Mutating a minibinder against a thiamine pyrophosphate enzyme domain

The target is a Chloroflexota bacterium protein containing the N-terminal TPP-binding domain of a thiamine pyrophosphate enzyme.

Target sequence, possibly a single domain: MVQASPVALSEPAAAIVGELRRNEITHVVNVPDTHQRTLLAELARQSEMRLITACTEDEAIAISAGLWVGGQRPVLSIQHVGLLAAMNNLKGIAMDARIPTCMLVGYFGRDVTRPARENAARAIRLIEPTLDTWGVAYFPLERPEDLPVLARAYRYSTEHCEPSVVLIGAPTS

Starting binder, 67 residues: MREELQKLLAEVEEEIKKVPGKAAEDLIEAYNALAIAFSINEDIPDERLEQAIERLEEIKERLKAAR

Predicted starting complex, target first:
Amino acid sequence: MVQASPVALSEPAAAIVGELRRNEITHVVNVPDTHQRTLLAELARQSEMRLITACTEDEAIAISAGLWVGGQRPVLSIQHVGLLAAMNNLKGIAMDARIPTCMLVGYFGRDVTRPARENAARAIRLIEPTLDTWGVAYFPLERPEDLPVLARAYRYSTEHCEPSVVLIGAPTS
Amino acid sequence: MREELQKLLAEVEEEIKKVPGKAAEDLIEAYNALAIAFSINEDIPDERLEQAIERLEEIKERLKAAR
Repeated sequence: MVQASPVALSEPAAAIVGELRRNEITHVVNVPDTHQRTLLAELARQSEMRLITACTEDEAIAISAGLWVGGQRPVLSIQHVGLLAAMNNLKGIAMDARIPTCMLVGYFGRDVTRPARENAARAIRLIEPTLDTWGVAYFPLERPEDLPVLARAYRYSTEHCEPSVVLIGAPTS
Repeated sequence: MREELQKLLAEVEEEIKKVPGKAAEDLIEAYNALAIAFSINEDIPDERLEQAIERLEEIKERLKAAR
């Protein structure tokens, strides 16, 4: 038997989940990664928001669209590489069909001591320029005092009927 | 209101046939995304039906402009 160590829960992860609950988010559609391990553990400790695990970010965006149409209030939880791979599906669903889509996007492997645009890994450097090029609004979440960006990003997507991204700058603790 | 949505979906589909496919590619993708998302939901709140109708009317007008 190998028993996995419990994932440490932290104030930043609990605070993110609390803010999502405060905004009446009903579903989190995720593709798991280690950058968001504590966030996923905190989501598992509550029952008000349903966690749906998807295999790919394309699938997660489509699930989010169906949930929204059905009257739910979904957000996605994905990593930066998955977002890059899913940009065309994001275009069709969130931009062309204008289905509100709000995504929490973490950086797998980011050097947190440097800006994302100055990281060694190409995929990390490309996230912000890609969002700029596609006209996708993004809201950095770097510190606990940035938590209100979650509500702001969600409201942006529902009010403008456009995609929005919360860029989670460091692994939640 | 769901009947109104179904009628509008059919109207958009007919407008798609009148436009060269490459000129309507983005509009066709938007139409398909909306049609699929609504087809998989049995009970849709009035607010979301109103937004779907608004989107489809916008798509229809853009298709007419592309003719």

The target site includes a largely nonpolar helix and loop from Ala62 to Gly71, and another stretch from Lys91 to Ile99 that mixes charged and nonpolar residues. The binder faces it with its second and third helices and the loop between them. All structures and binding outcomes here are computed, not measured. Each trial mutates the baseline, meaning the best design so far.

1. Q: Binder loop residue Asp43 only grazes target Gly70. Is D43P a good idea or a bad idea for binding? A: Bad idea; predicted binding drops. The variant cannot be placed reliably on the target, perhaps because proline restricts the loop's shape here.

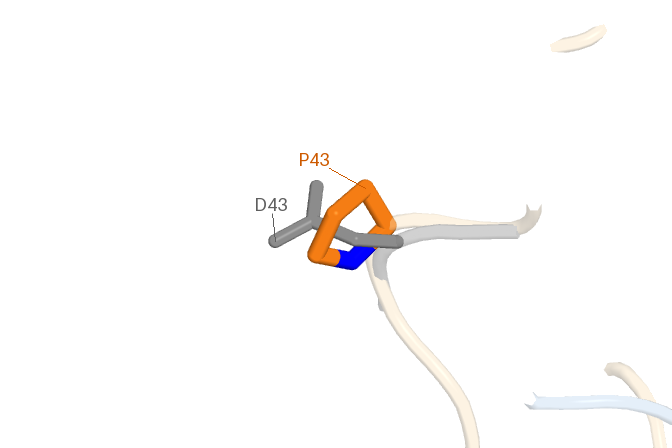
D43P, with the old side chain gray and the new one orange; target residues, blue in the close-ups, are too distant to appear here. Throughout, dashed lines are the polar contacts of just the one model drawn; the discussion ignores those that don't recur across predictions.

2. Q: Pro45, in the same binder loop, rests against target Gly71. P45I: keep or toss? A: Toss; predicted binding worsens sharply. No dependable pose emerges. Proline's ring may hold the loop in a shape that isoleucine cannot maintain.

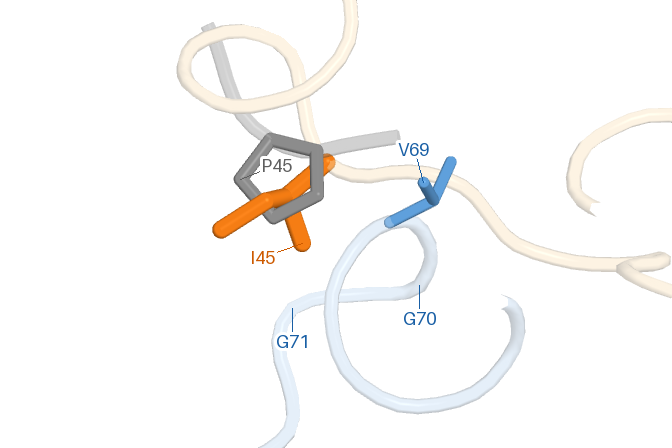
P45I beside target Val69, Gly70 and Gly71.

3. Q: Binder loop residue Asn41 hydrogen-bonds to the target's Gly66 backbone and touches its Val69 and Gly70. Arg55, in binder helix 3, bonds to the backbone of target Arg98 despite their like charges, and touches target Cys161. Should N41A with R55L be considered a downgrade? A: Yes, a large predicted downgrade. The binder's placement becomes uncertain. Losing those hydrogen bonds may matter, but this trial cannot separate the mutations.

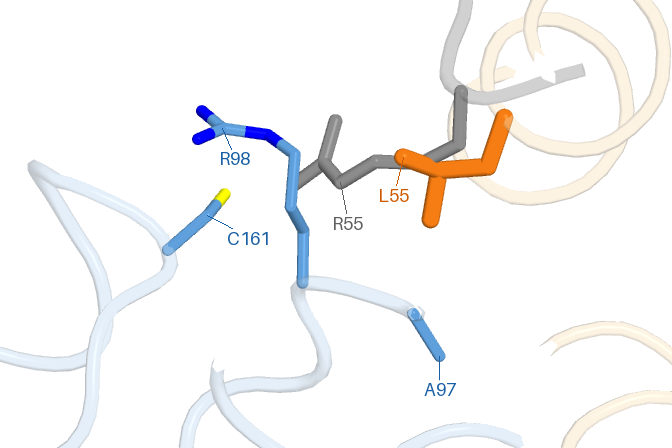
R55L beside target Ala97, Arg98 and Cys161.

4. Q: Ala30, in binder helix 2, sits against target Asp96 and Ala97. A30F: good idea or bad? A: Bad idea; modelled affinity falls steeply. No convincing complex forms, probably because a ring cannot fit where a methyl group sits.

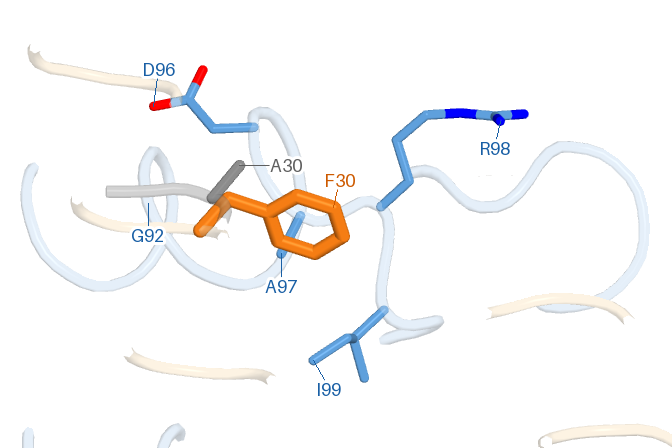
A30F overlaid on the earlier design's pose, near target Gly92, Asp96, Ala97 and Ile99.

5. Q: Leu34, in binder helix 2, contacts target Ala97 and Ile99. Do we keep or toss L34I? A: Either; predicted binding is about the same, so the baseline stays. Isoleucine retains only the Ala97 contact. Binder Gln51 leaves target Trp68, and binder Arg55 and Glu58 lose their bonds to target Arg98. The contacts do not explain why this costs so little.

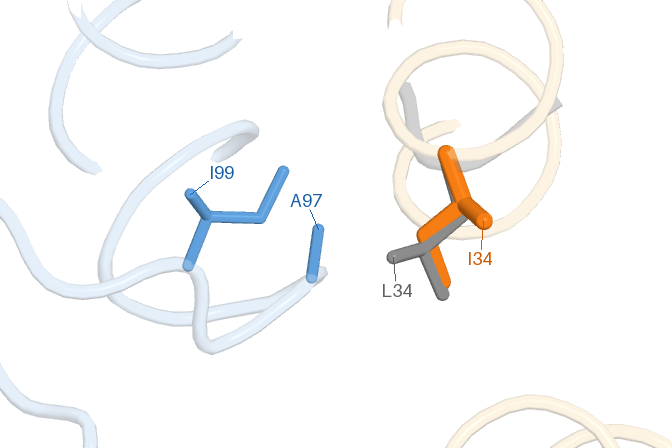
L34I beside target Ala97 and Ile99.

6. Q: In binder helix 2, Asp26 forms a salt bridge with target Lys91, while Ala30 and Leu34 together cover target Asp96, Ala97 and Ile99. Is combining D26R, A30S and L34V a downgrade? A: Yes, a severe one in the prediction. The binder finds no clear position. Arginine may repel target Lys91, though the polar serine or shorter valine could also contribute.

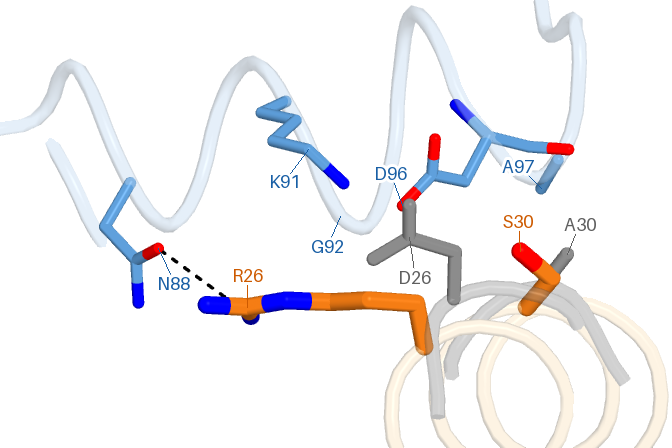
D26R and A30S near target Asn88, Lys91, Asp96 and Ala97.

7. Q: Glu4, in binder helix 1, has no lasting target contact. Glu29, in helix 2, pairs with target Lys91, and binder Arg55 bonds to target Arg98's backbone. Are E4R, E29D and R55L together a good idea? A: Good idea; predicted affinity rises, and all three enter the baseline. Asp29 keeps the salt bridge and adds contact with target Asp96. Leu55 lies against target Ala97 and Arg98, while binder Arg48 loses its bond to target Gln72. Relieving repulsion between the arginines plausibly helps, but no mutation is isolated, and R55L is also part of the loss in trial 3.

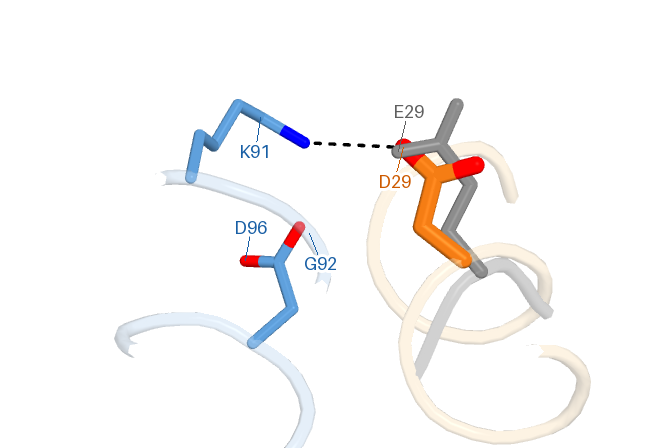
E29D beside target Lys91, Gly92 and Asp96.

8. Q: In binder helix 2, Ala33 touches target Ile93 and Phe38 touches target Val69; Ile53, in helix 3, makes no regular contact. A33G, F38L and I53M: keep or toss? A: Toss; computed binding worsens. Gly33 skims target Ala97 and Ile99, Leu38 still meets Val69, and Met53 stays off the interface. Binder Ile40 gains contact with target Gly66, and binder Arg48 regains its bond to target Gln72. These mixed changes identify no single cause.

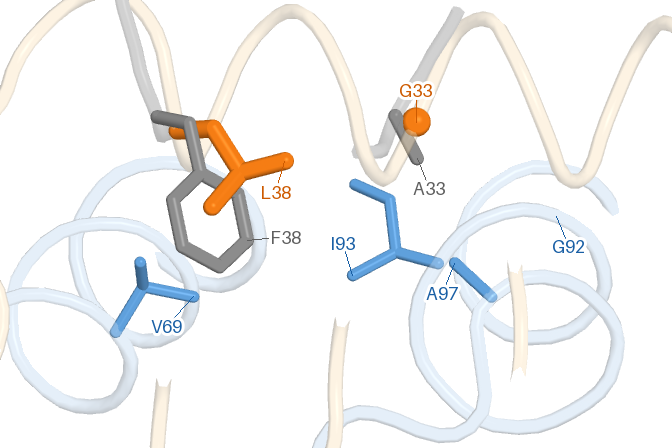
A33G and F38L near target Val69, Gly92, Ile93 and Ala97.

9. Q: Binder Ala30 still lies against target Asp96 and Ala97. Should we count A30W as a downgrade? A: Yes, predicted binding is far weaker. No trustworthy pose is found. As with phenylalanine, the likely problem is too much bulk in a tight space.

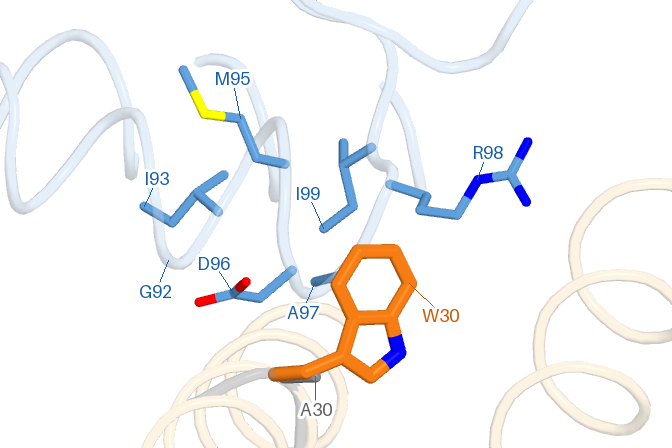
A30W overlaid on the earlier design's pose, near target Gly92, Ile93 and Met95 through Ile99.

10. Q: Binder Asp26, Ala33 and Leu34, along helix 2, meet target Lys91, Ile93 and Ala97 respectively. D26E, A33G and L34F: good idea or bad? A: Bad idea; expected affinity plunges. The complex is left unresolved. A longer acid, a more flexible helix or a crowding ring could each be responsible.

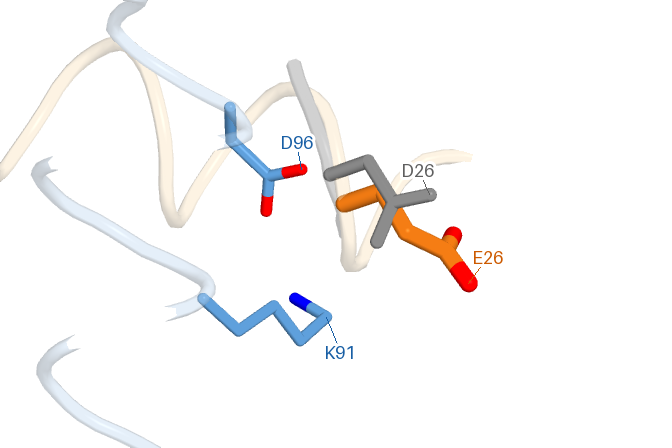
D26E beside target Lys91 and Asp96.

11. Q: Binder loop residue Asn41 bonds to target Gly66's backbone and touches target Gly70. Keep or toss N41A alone? A: Toss; modelled binding worsens greatly. The binder has no reliable placement, suggesting that this version of the design depends on asparagine to anchor its loop.

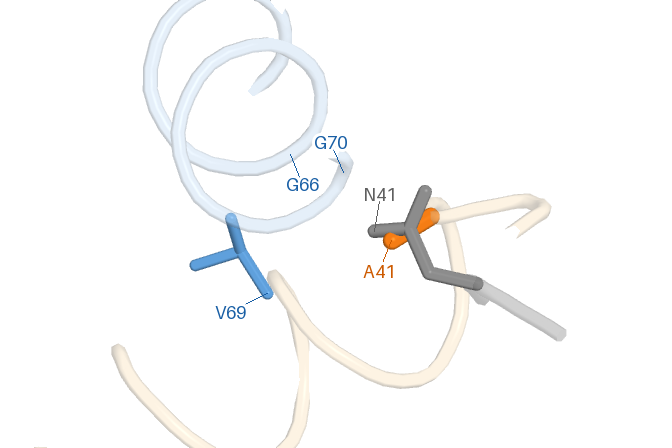
N41A beside target Gly66, Val69 and Gly70.

12. Q: Leu9, in binder helix 1, makes no persistent contact with the target. Is L9F a downgrade? A: No, a predicted upgrade, and it joins the baseline. Phe9 also stays off the interface, so contacts do not explain the gain. It might improve how the binder's own helices fit together.

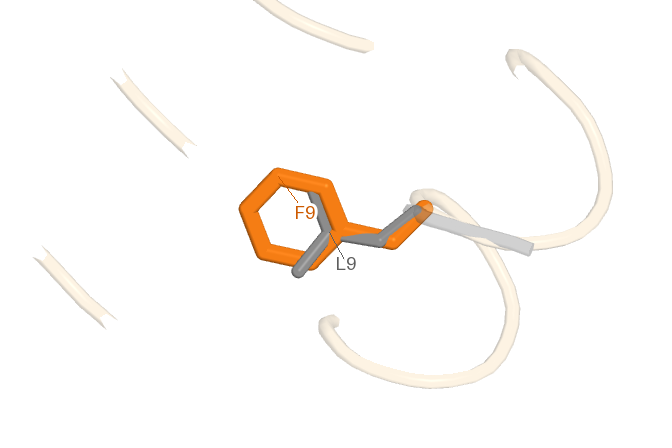
L9F, with no target residue near enough to draw.

13. Q: Ala33, in binder helix 2, leans on target Ile93. Is A33G by itself a good idea? A: Bad idea; predicted binding drops heavily. Gly33 only brushes target Gly92, Ile93, Ala97 and Ile99. Binder Ala30 loses target Ala97, and binder Leu34 loses target Ile99. On this baseline, removing the methyl group may loosen the helix's fit.

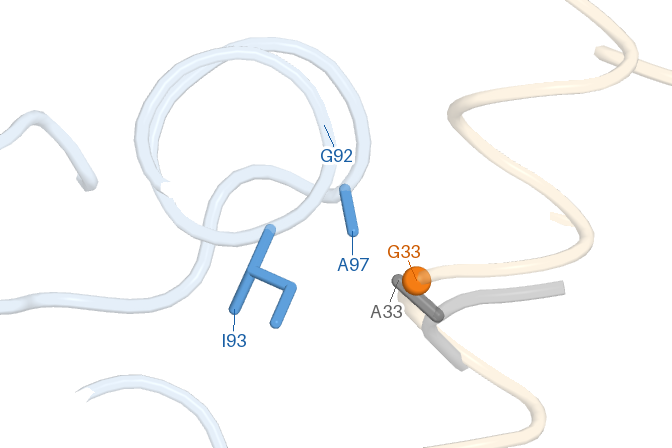
A33G beside target Gly92, Ile93 and Ala97.

14. Q: In the binder loop, Asn41 bonds to the target's Gly66 backbone and contacts its Val69 and Gly70, while Ile44 also meets Val69. N41A with I44P: keep or toss? A: Keep; computed binding improves, and both enter the baseline. Ala41 rests on target Val69, and Pro44 lightly contacts Val69 and Gly70. Proline may shape the loop so that the hydrogen bond becomes dispensable, although Phe9 is also new since trial 11.

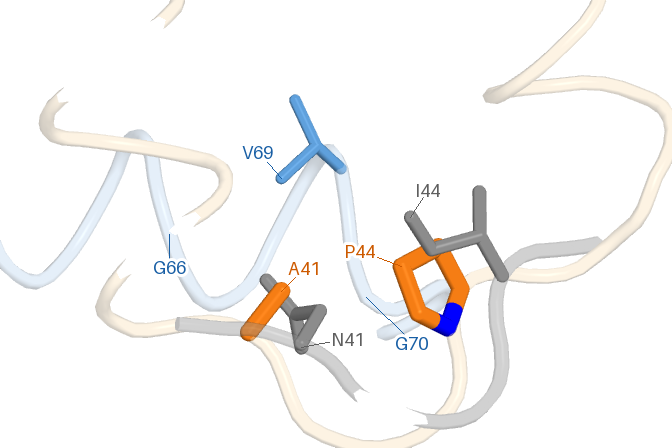
N41A and I44P near target Gly66, Val69 and Gly70.

15. Q: Ile36, in binder helix 2, has no consistent target partner. Would I36L be a downgrade? A: No, essentially a lateral move in predicted binding, and the baseline stands. Leu36 just reaches target Ala62, probably too lightly to matter.

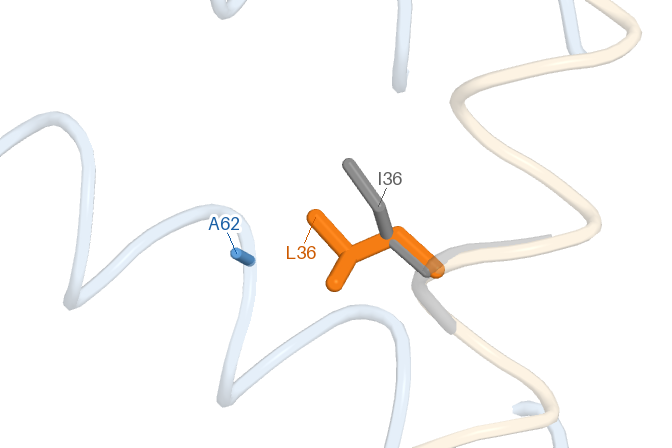
I36L beside target Ala62.

16. Q: Binder loop residue Ala41 touches target Val69. Arg48, in binder helix 3, hydrogen-bonds to target Trp68's backbone and lies against Trp68 and Val69. A41Q with R48F: good idea or bad? A: Bad idea; modelled affinity falls a long way. No credible pose remains. Phenylalanine cannot supply that hydrogen bond, and glutamine may crowd the loop, but their effects are not separated.

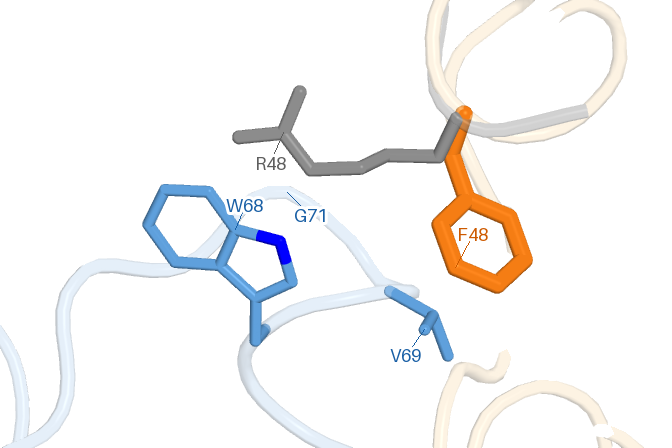
R48F overlaid on the earlier design's pose, near target Trp68, Val69 and Gly71.

17. Q: Binder Ala33, in helix 2, still contacts target Ile93. Do we keep or toss A33G? A: Keep; predicted binding improves, and Gly33 enters the baseline. It makes the same faint contacts as in trial 13, and binder Ala30 again loses target Ala97. Now, however, binder Asp29 gains contact with target Asp96 and binder Leu55 with target Arg98, although binder Arg62 also nears that positive charge. Only N41A and I44P distinguish this baseline from trial 13's, so the altered loop may let the helices settle differently.

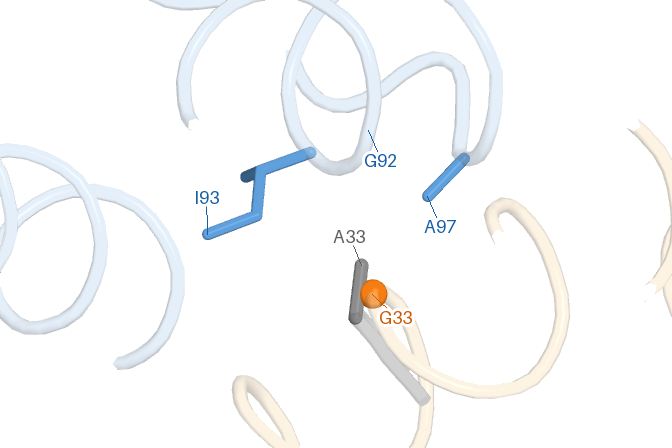
A33G beside target Gly92, Ile93 and Ala97.

18. Q: Ile40, in binder helix 2, contacts target Ala62 and Gly66; Leu49 and Ile59, in binder helix 3, have no stable target contacts. Do I40L, L49I and I59V amount to a downgrade? A: No, the predicted move is essentially lateral, so the baseline stays. Leu40 keeps Ala62 but loses Gly66, the other two remain off the interface, and binder Leu34 gains target Ile99. These conservative changes may roughly balance.

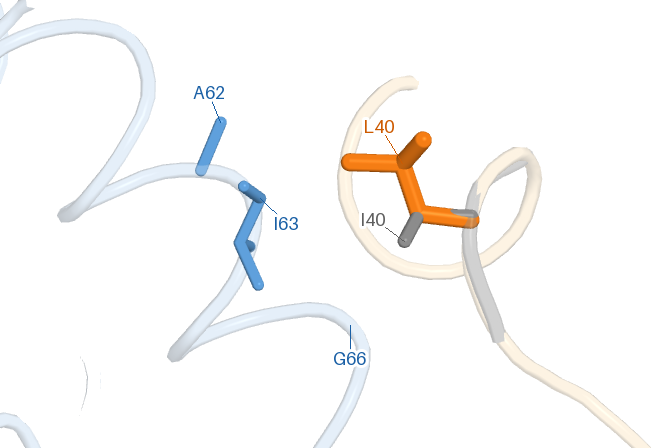
I40L beside target Ala62, Ile63 and Gly66.

The best design carries E4R, L9F, E29D, A33G, N41A, I44P and R55L, and is predicted to bind far better than the starting binder.

Final sequence: MRERLQKLFAEVEEEIKKVPGKAAEDLIDAYNGLAIAFSIAEDPPDERLEQAIELLEEIKERLKAAR

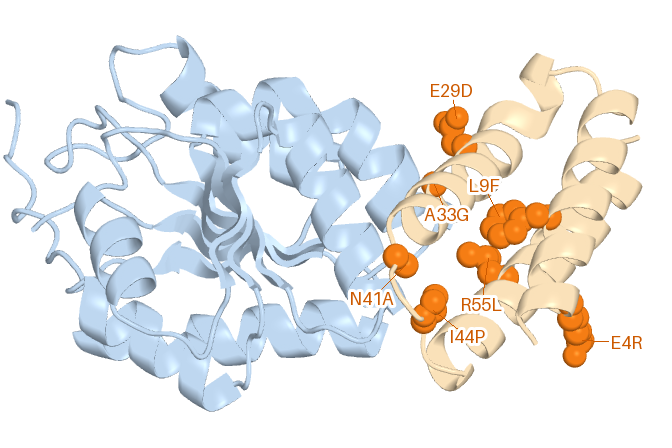
The final complex, with the target pale blue, the binder pale orange and side chains that differ from the start as orange spheres.

What does this target want? The predictions favor a binder with acids facing the target's positive charges: Asp26 and Asp29 at target Lys91, and Glu58 at target Arg98. Nonpolar binder residues carry much of the rest. Leu34 and Leu55 meet target Ala97, while binder Ala37, Phe38, Ile40 and Ala41 cover the target helix from Ala62 to Val69. Binder Arg48 donates a hydrogen bond to target Trp68's backbone.

Within the binder, the predictions favor a small residue at 30 and proline at 45. They disfavor aromatic rings at 30, proline at 43, and the tested combinations that reverse the charge at 26 or replace Arg48. Alanine at 41 and glycine at 33 are favored only in designs that also carry Phe9 and Pro44, so neither should be assumed to help elsewhere.